Engineer: A lone arginine stands out among the aspartates and glutamates at this site on the target, a BON domain-containing protein from Burkholderiaceae. The binder is an antibody Fv, numbered sequentially along each chain.

Target: MAFKAFADDASILNIHGDAFTVTNDPERVVLSGTLEVTRDQAGLAAALALQQAVASIVDALQHDPALPEHVPEAPPAPTGKIKNPFAG

Starting design: VH: EVQLVESGGGLVQPGGSLRLSCAASGFTSDRVPMHWVRQAPGKGLEWVASIRAYFGMISYADSVKGRFTISADTSKNTAYLQMNSLRAEDTAVYYCAREGGRKNRRYLRGRFTMAYWGQGTLVTVSS VL: DIQMTQSPSSLSASVGDRVTITCRASQSIIFFLAWYQQKPGKAPKLLIYSAGNLHSGVPSRFSGSRSGTDFTLTISSLQPEDFATYYCQQSMDRPLTFGQGTKVEIK

Modelled complex:
Amino acid sequence: MAFKAFADDASILNIHGDAFTVTNDPERVVLSGTLEVTRDQAGLAAALALQQAVASIVDALQHDPALPEHVPEAPPAPTGKIKNPFAG
Amino acid sequence: EVQLVESGGGLVQPGGSLRLSCAASGFTSDRVPMHWVRQAPGKGLEWVASIRAYFGMISYADSVKGRFTISADTSKNTAYLQMNSLRAEDTAVYYCAREGGRKNRRYLRGRFTMAYWGQGTLVTVSS
Amino acid sequence: DIQMTQSPSSLSASVGDRVTITCRASQSIIFFLAWYQQKPGKAPKLLIYSAGNLHSGVPSRFSGSRSGTDFTLTISSLQPEDFATYYCQQSMDRPLTFGQGTKVEIK
Repeated sequence: MAFKAFADDASILNIHGDAFTVTNDPERVVLSGTLEVTRDQAGLAAALALQQAVASIVDALQHDPALPEHVPEAPPAPTGKIKNPFAG
Repeated sequence: EVQLVESGGGLVQPGGSLRLSCAASGFTSDRVPMHWVRQAPGKGLEWVASIRAYFGMISYADSVKGRFTISADTSKNTAYLQMNSLRAEDTAVYYCAREGGRKNRRYLRGRFTMAYWGQGTLVTVSS
Repeated sequence: DIQMTQSPSSLSASVGDRVTITCRASQSIIFFLAWYQQKPGKAPKLLIYSAGNLHSGVPSRFSGSRSGTDFTLTISSLQPEDFATYYCQQSMDRPLTFGQGTKVEIK
């Protein structure tokens, strides 16, 4: 089963149950939790699952011809202060 | 800050139609979901519909599919809910709500949560 | 569809009390649960998202926790402004669904 990064807003990939999750969205993928990769077959399976997810993310980003420097999400409206174009 | 104002509620007979508007002020984005949530008098909250206009993503609760249409006019920062074939059980206060945006990469967005709410508009469907 | 069962439906408490409200999901929702506060005649306000993260501006006396499909909202020391109705909402999948609410009343 292939996780397709940025293709929907509903896909969730679990690794080691819900200890580590990969949550899809067209604008951002969220990797959350703690993943213990033990030096055994279970650790290999977890590492391979993570590798496939990350590979999908990288592939999608590398093939985006209009990849912006930043996701277009505006800051809160200013309250009369001087504009700072790098305020984050 | 983001502010949401609903309008268009009122009294309507069964089978009638109303169009609700949700005007957003402050900085908003058509990339973030906008939701309609309703609350019948004395009852709990019920999700009705969502739109994520930039991505063309629209979804409806089964109770309103085929009768309600959600849309947006991004040039006016406004979402709409066209309600047709209204029934008595559609009587409720209708809220528009929006997910929180992000200020930077370390600020987590509450997925499918409603961080901003309007004050609501009452729709009454009765003879 | 994911059903959210909230308990109790109401409770009476005094200022300073520790208050606990429980919400159970009908299936796994991982940590995708939000809590809202609503006062009469007002829109809901987001308190907690993703089971345990406080929304901006929410007092630290509010906290959320998870055990499997059971979720808990705790108010460590109830204040006069906390008398309201509280709703949980699963944020995992559509249709988005809410619990039936818990009314917290002054004793």

How do the two meet?

Analyst: The complexes are computer models, and every binding outcome is a prediction drawn from them. That arginine is target Arg28. Heavy-chain loops face it and the neighbouring Asp25, Pro26 and Glu27, light-chain loops cover target Ile12, Asn14 and Asp18, and both chains reach target Asp9.

Engineer: What happens in the first trial, with heavy Arg31Val, heavy Phe55Asn and light Ile30Phe?

Analyst: The modelled interaction gets much weaker. Heavy Arg31 originally forms a salt bridge with target Glu27, heavy Phe55 rests on Pro26 and Glu27, and light Ile30 lies against Asn14, Asp18 and Thr21. The variant has no reliable pose, so lost charge, lost packing and added bulk all remain possible causes.

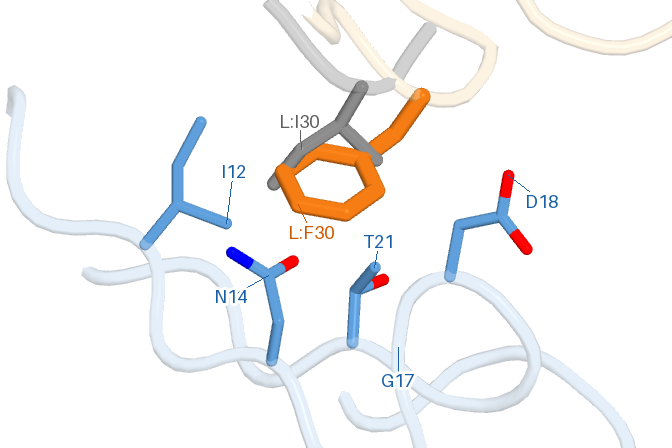
Light Ile30Phe is shown near target Asn14, Asp18 and Thr21, with the old side chain gray, the new one orange and target residues blue. Only one of the repeated predictions is pictured each time, with dashes for its possible hydrogen bonds; the discussion ignores those that don't recur across predictions.

Engineer: And heavy Gly101Thr with light Arg94Phe?

Analyst: Binding is predicted to be far weaker, and the model cannot place the binder confidently. Heavy Gly101 has no steady contact to lose, but light Arg94 pairs with target Asp9. Phenylalanine cannot replace that charge, though threonine might also disturb the heavy loop.

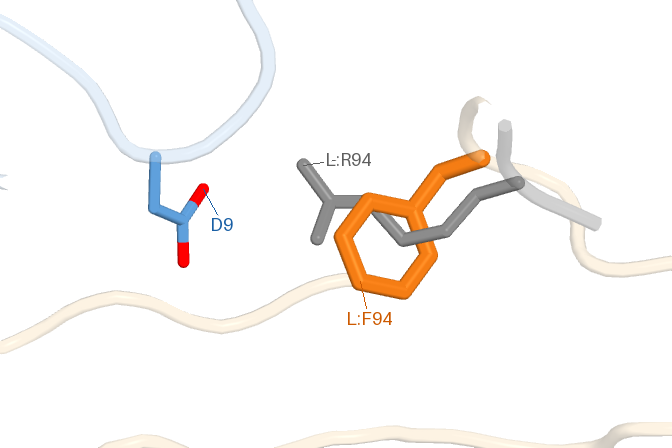
Light Arg94Phe is shown beside target Asp9.

Engineer: What about heavy Arg52Glu and heavy Asn104Met?

Analyst: They weaken the modelled interaction sharply, leaving no dependable pose. Heavy Arg52 bridges target Asp9 and Asp25, while heavy Asn104 holds nothing steadily. Placing a carboxylate between those aspartates is the likelier problem.

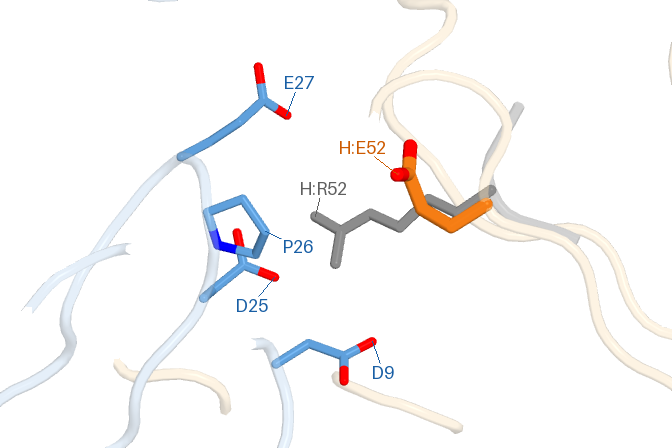
Heavy Arg52Glu, laid onto the earlier pose, is shown with target Asp9 and Asp25.

Engineer: How does heavy Arg109Lys fare with light Met92Arg?

Analyst: The modelled interaction gets stronger, and this becomes the working design. Heavy Arg109 pairs with target Asp25 but also sits near the like charge of Arg28; lysine does neither. Light Arg92 packs against target Ile12 as methionine does, and the pose shifts, taking heavy Phe27 off target Ala74. Relieved repulsion could contribute, but the substitutions are not tested separately.

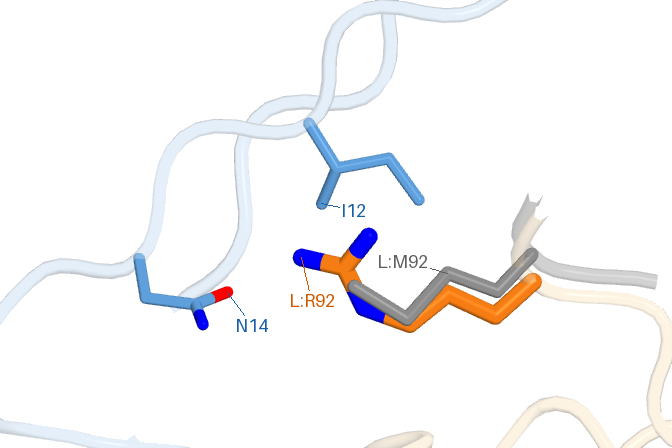
Light Met92Arg is shown near target Ile12 and Asn14.

Engineer: What comes of adding heavy Lys103Ser, light Ile30Asn and light Phe31Arg?

Analyst: Predicted binding strengthens, and all three join the working design. Where isoleucine only packs, light Asn30 hydrogen-bonds to target Asn14 and the Asp18 backbone while still lying against Thr21. Light Ser28 gains a hydrogen bond to Asp18 too. Heavy position 103 only grazes target Glu73 either way, and light position 31 loses a faint touch on Thr21. An amide plausibly suits this polar patch, although the gain belongs to the set.

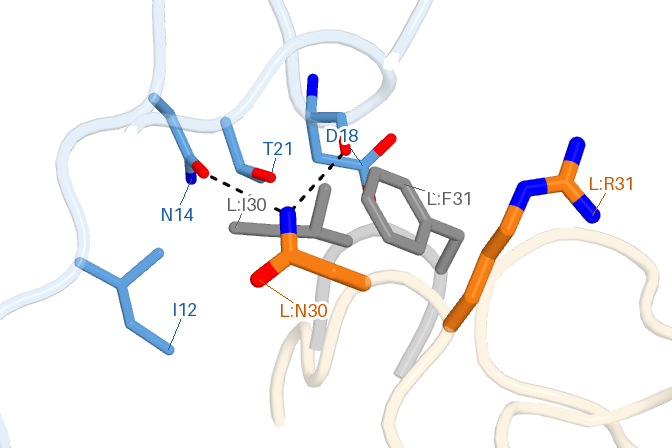
Light Ile30Asn and Phe31Arg are shown with target Asn14, Asp18 and Thr21.

Engineer: Suppose it takes heavy Arg111Gly and light Arg92Trp.

Analyst: Then the modelled interaction is much weaker. Heavy Arg111 lies on target Ile12 and Thr23, contacts that vanish with glycine. Light Trp92 keeps Ile12 and reaches Asn14, but light Ser28 loses its bond to Asp18 as the pose moves. Removing two positive charges near an acidic surface may be the cost.

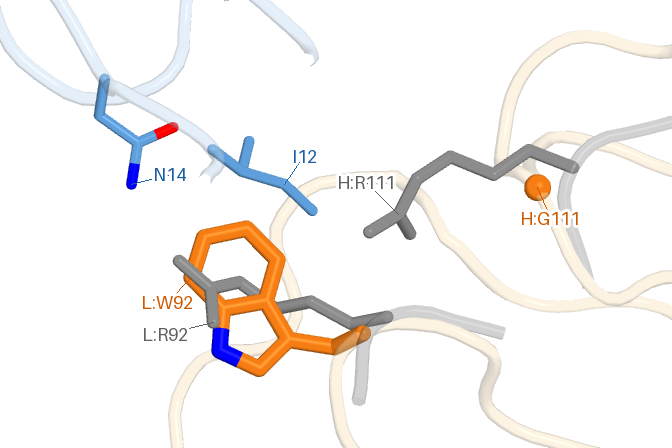
Light Arg92Trp and heavy Arg111Gly are shown with target Ile12 and Asn14, the old binder laid onto the new pose.

Engineer: What do heavy Arg102Tyr and heavy Leu108Gly do?

Analyst: They leave predicted binding about the same, so neither is kept. In the working design, heavy Arg102 forms a salt bridge with target Asp25, and its backbone hydrogen-bonds to Arg28. Tyrosine packs against Arg28 instead, perhaps an even trade. Heavy position 108 has no steady contact before or after.

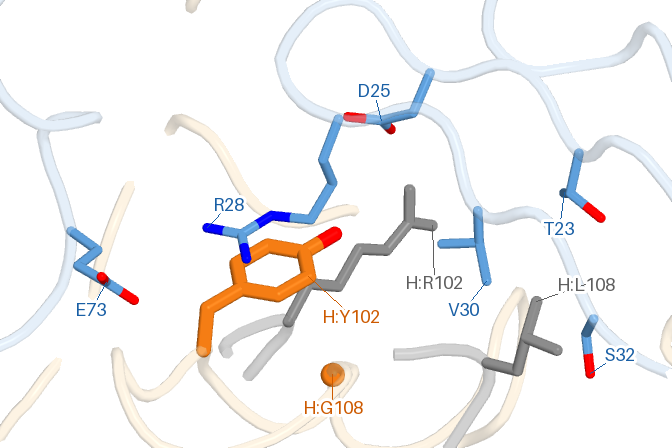
Heavy Arg102Tyr and Leu108Gly are shown near target Asp25, Arg28 and Val30.

Engineer: And heavy Arg102Tyr with heavy Tyr107Glu?

Analyst: The modelled interaction is essentially unchanged, as is the working design. Heavy Tyr102 again trades the Asp25 bridge for packing on target Arg28. Heavy Glu107 gives up the ring's contact with target Val30, which suggests that contact is dispensable here.

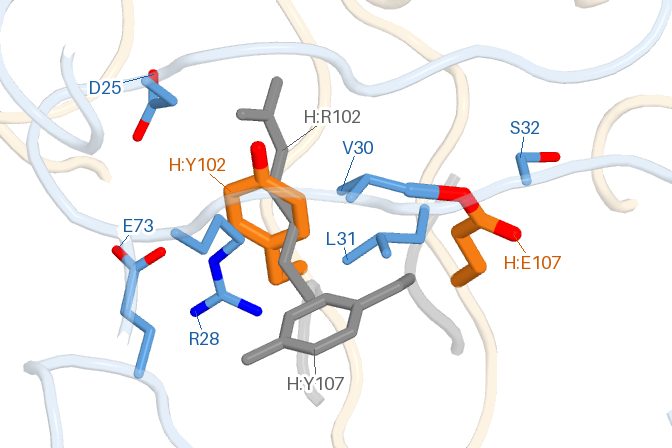
Heavy Arg102Tyr and Tyr107Glu are shown near target Arg28 and Val30.

Engineer: Does pairing heavy Arg102Tyr with heavy Met57Leu change things?

Analyst: Predicted strength stays about level, and the pair is left out. Heavy Met57 spans target Asp8, Asp9 and Pro26, whereas branched leucine touches only Asp9. Heavy Tyr102 packs on Arg28 and makes a backbone-to-backbone hydrogen bond with target Ala74, so gains and losses may cancel.

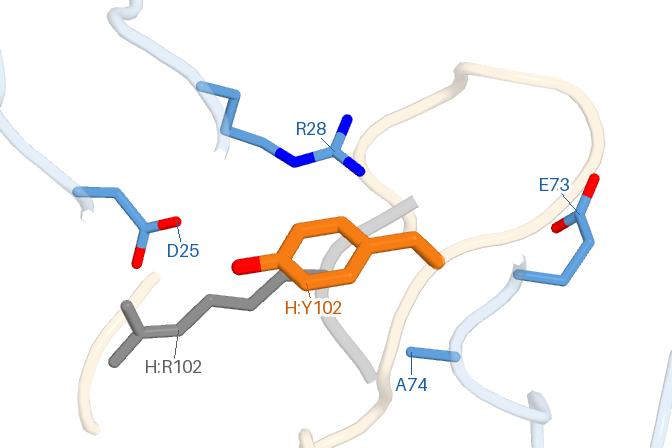
Heavy Arg102Tyr is shown with target Asp25, Arg28 and Ala74.

Engineer: What about heavy Phe55Ile, light Phe32Met and light Asp93Pro?

Analyst: The modelled interaction gets weaker. Heavy Ile55 keeps target Pro26 but loses the ring's contact with Glu27. Light Met32 still meets Ile12, and light Pro93 drops a faint touch on Ala10. In the shifted pose heavy Arg52 gains a bridge to Glu27, while heavy Arg111 leaves Ile12 and light Ser28 leaves Asp18. The aromatic rings may fit better, or proline may strain its loop.

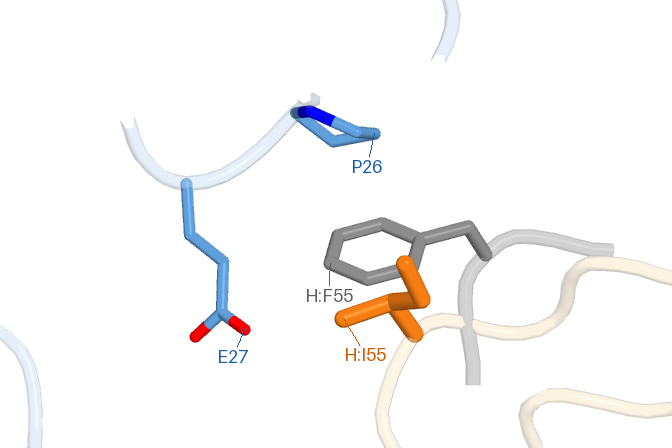
Heavy Phe55Ile is shown against target Pro26 and Glu27.

Engineer: How does the trial of heavy Gly101His, Arg102Tyr and Lys109Leu turn out?

Analyst: There is no real change in predicted binding, and the working design stands. Heavy His101 brushes target Pro75, Tyr102 loses the arginine's bonds, and position 109 still has no steady partner. Heavy Leu108 settles on target Asp25, but light Asn30 loses its bond to the Asp18 backbone.

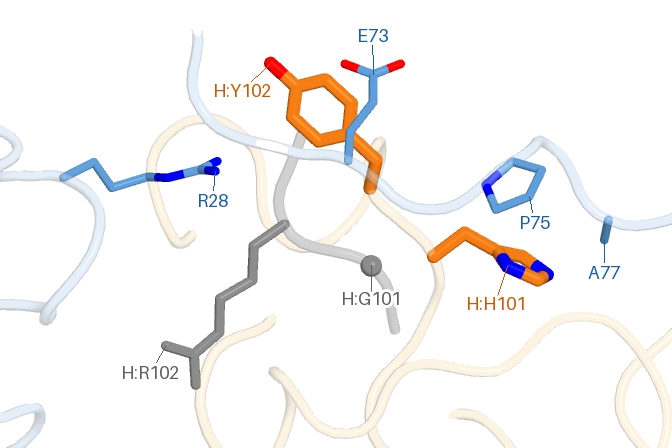
Heavy Arg102Tyr and Gly101His are shown near target Arg28, Glu73 and Pro75, the old binder laid onto the new pose.

Engineer: And heavy Arg102Lys, heavy Arg111Thr and light Phe32Asn?

Analyst: A large weakening is predicted, with no trustworthy pose. Lysine keeps the charge that meets target Asp25, but heavy Arg111 and light Phe32 both pack on target Ile12 in the working design. Short polar replacements probably cover that hydrophobic side chain poorly.

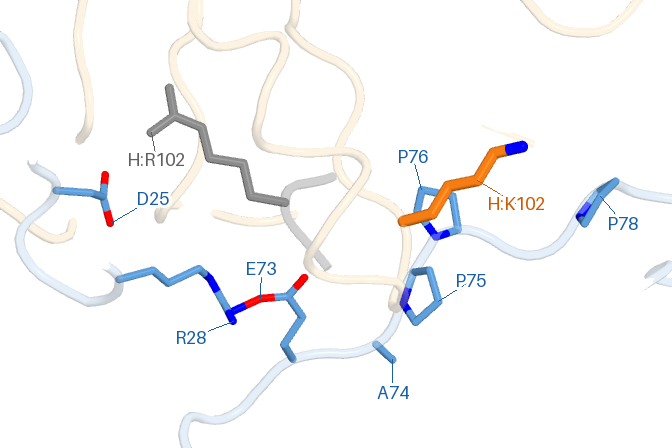
Heavy Arg102Lys, laid onto the earlier pose, is shown near target Asp25, Arg28 and Glu73.

Engineer: What if only heavy Gly101His and Arg102Tyr go in?

Analyst: The modelled interaction grows stronger, and both enter the working design. Heavy His101 just brushes target Ala74, while Tyr102 swaps the arginine's bonds for light touches on Arg28 and Glu73. Heavy Leu108 moves onto Asp25, and heavy Arg111 stops packing on Ile12 and Thr23. These contacts do not readily explain the gain. Since the same pair with heavy Lys109Leu brings none, lysine seems preferable there, perhaps for its charge.

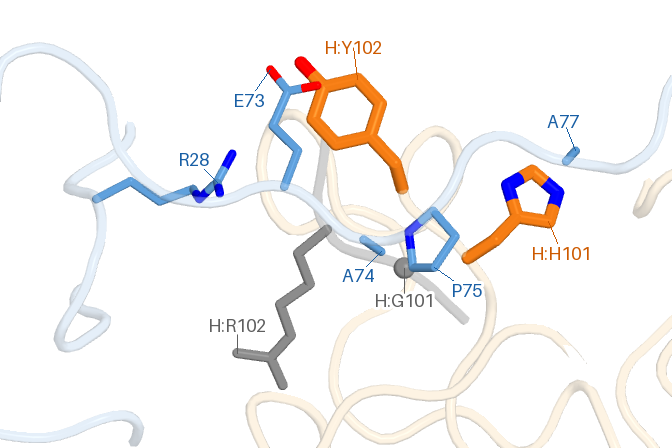
Heavy Arg102Tyr and Gly101His are shown near target Arg28, Glu73 and Ala74, the old binder laid onto the new pose.

Engineer: From there, what do heavy Arg52Asn and light Arg92Tyr give?

Analyst: A far weaker modelled interaction, without a reliable pose. Neutral asparagine cannot reproduce heavy Arg52's salt bridges to target Asp9 and Asp25. The tyrosine also replaces an arginine resting on target Ile12, so either could be responsible.

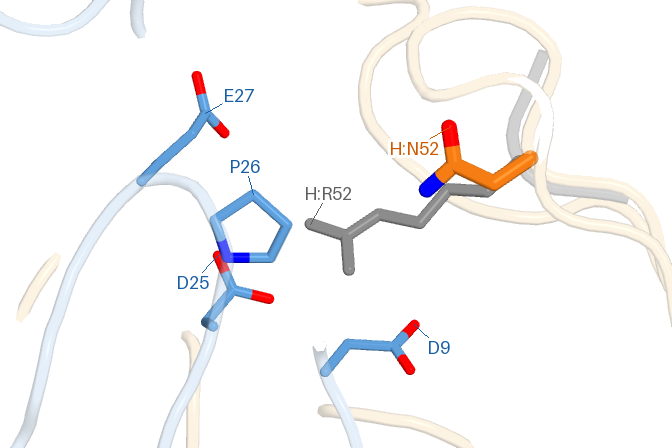
Heavy Arg52Asn, laid onto the earlier pose, is shown with target Asp9 and Asp25.

Engineer: And heavy Arg52Tyr with heavy Arg105Gln?

Analyst: Predicted binding falls steeply. Heavy Tyr52 packs on target Asp9, Asp25 and Pro26 and hydrogen-bonds to Asp25, but its salt bridges are gone, as is the one from heavy Arg105 to Asp25. Heavy Leu108 also lifts off Thr23, Asp25 and Arg28. Neutral contacts apparently cannot make up for charge pairing here.

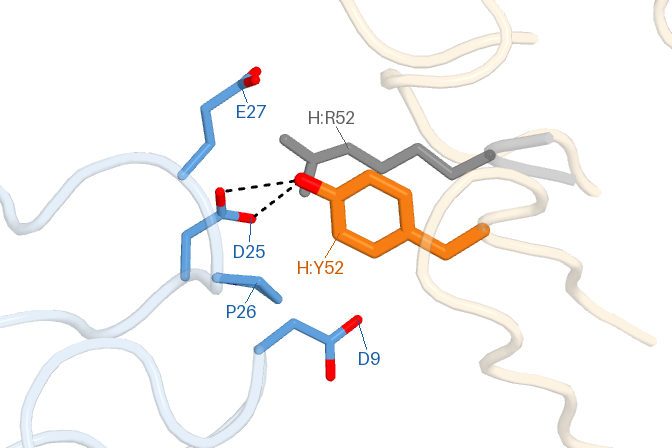
Heavy Arg52Tyr is shown among target Asp9, Asp25 and Pro26.

Engineer: What about heavy Phe27Leu, heavy Arg31Lys and light Asp93Pro?

Analyst: The modelled interaction becomes much weaker. Heavy Lys31 keeps the bridge to target Glu27 and hydrogen-bonds to the Pro72 backbone. Heavy Leu27 loses the ring's contact with target Pro75, light Pro93 no longer grazes Ala10, and heavy Arg111 loses its bond to the Asp9 backbone. Proline appears in both weakened variants that change light position 93, but never alone.

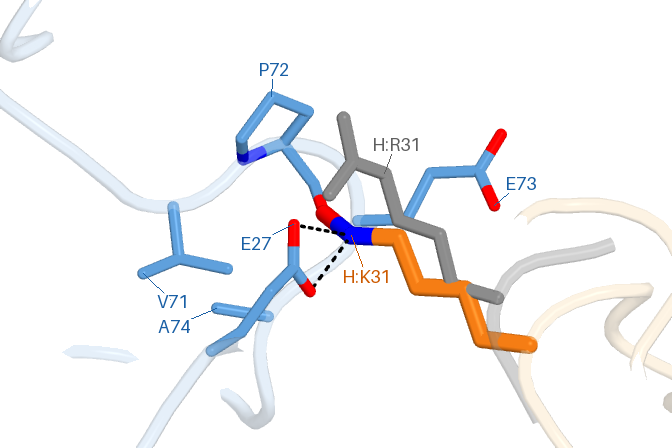
Heavy Arg31Lys is shown with target Glu27 and Pro72.

Engineer: Which design is best overall?

Analyst: The one carrying heavy Gly101His, Arg102Tyr, Lys103Ser and Arg109Lys, with light Ile30Asn, Phe31Arg and Met92Arg. Its modelled interaction is far stronger than the starting design's, though confidence in the interface is only moderate.

Final design: VH: EVQLVESGGGLVQPGGSLRLSCAASGFTSDRVPMHWVRQAPGKGLEWVASIRAYFGMISYADSVKGRFTISADTSKNTAYLQMNSLRAEDTAVYYCAREGHYSNRRYLKGRFTMAYWGQGTLVTVSS VL: DIQMTQSPSSLSASVGDRVTITCRASQSINRFLAWYQQKPGKAPKLLIYSAGNLHSGVPSRFSGSRSGTDFTLTISSLQPEDFATYYCQQSRDRPLTFGQGTKVEIK

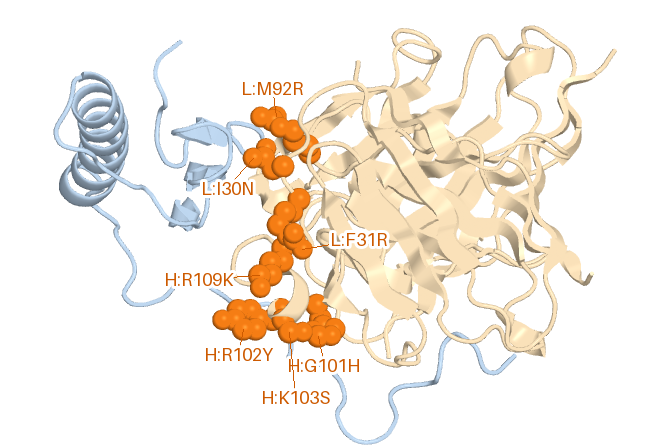
The final complex is shown with the target pale blue, the binder pale orange and side chains that differ from the start as orange spheres.

Engineer: So what does this target want from a binder?

Analyst: The predictions favor positive side chains at its carboxylates: heavy Arg52 between target Asp9 and Asp25, heavy Arg105 at Asp25, heavy Arg31 at Glu27, light Arg94 at Asp9 and light Arg66 at Asp18. Heavy Arg111 adds a hydrogen bond to the Asp9 backbone. Near target Arg28 they lean toward neutral residues, such as heavy Leu108 and Tyr102 alongside His101.

Broad or long side chains cover the nonpolar spots: light Phe32 and Arg92 on Ile12, heavy Phe55 and Met57 on Pro26, and heavy Phe27 on Pro75. An amide at light position 30 suits target Asn14.

Because the substitutions come in groups, each preference is an inference. The predictions argue against removing the charge at heavy position 52 or light position 94, shortening heavy Arg111, putting an aromatic at light position 92, or placing proline at light position 93.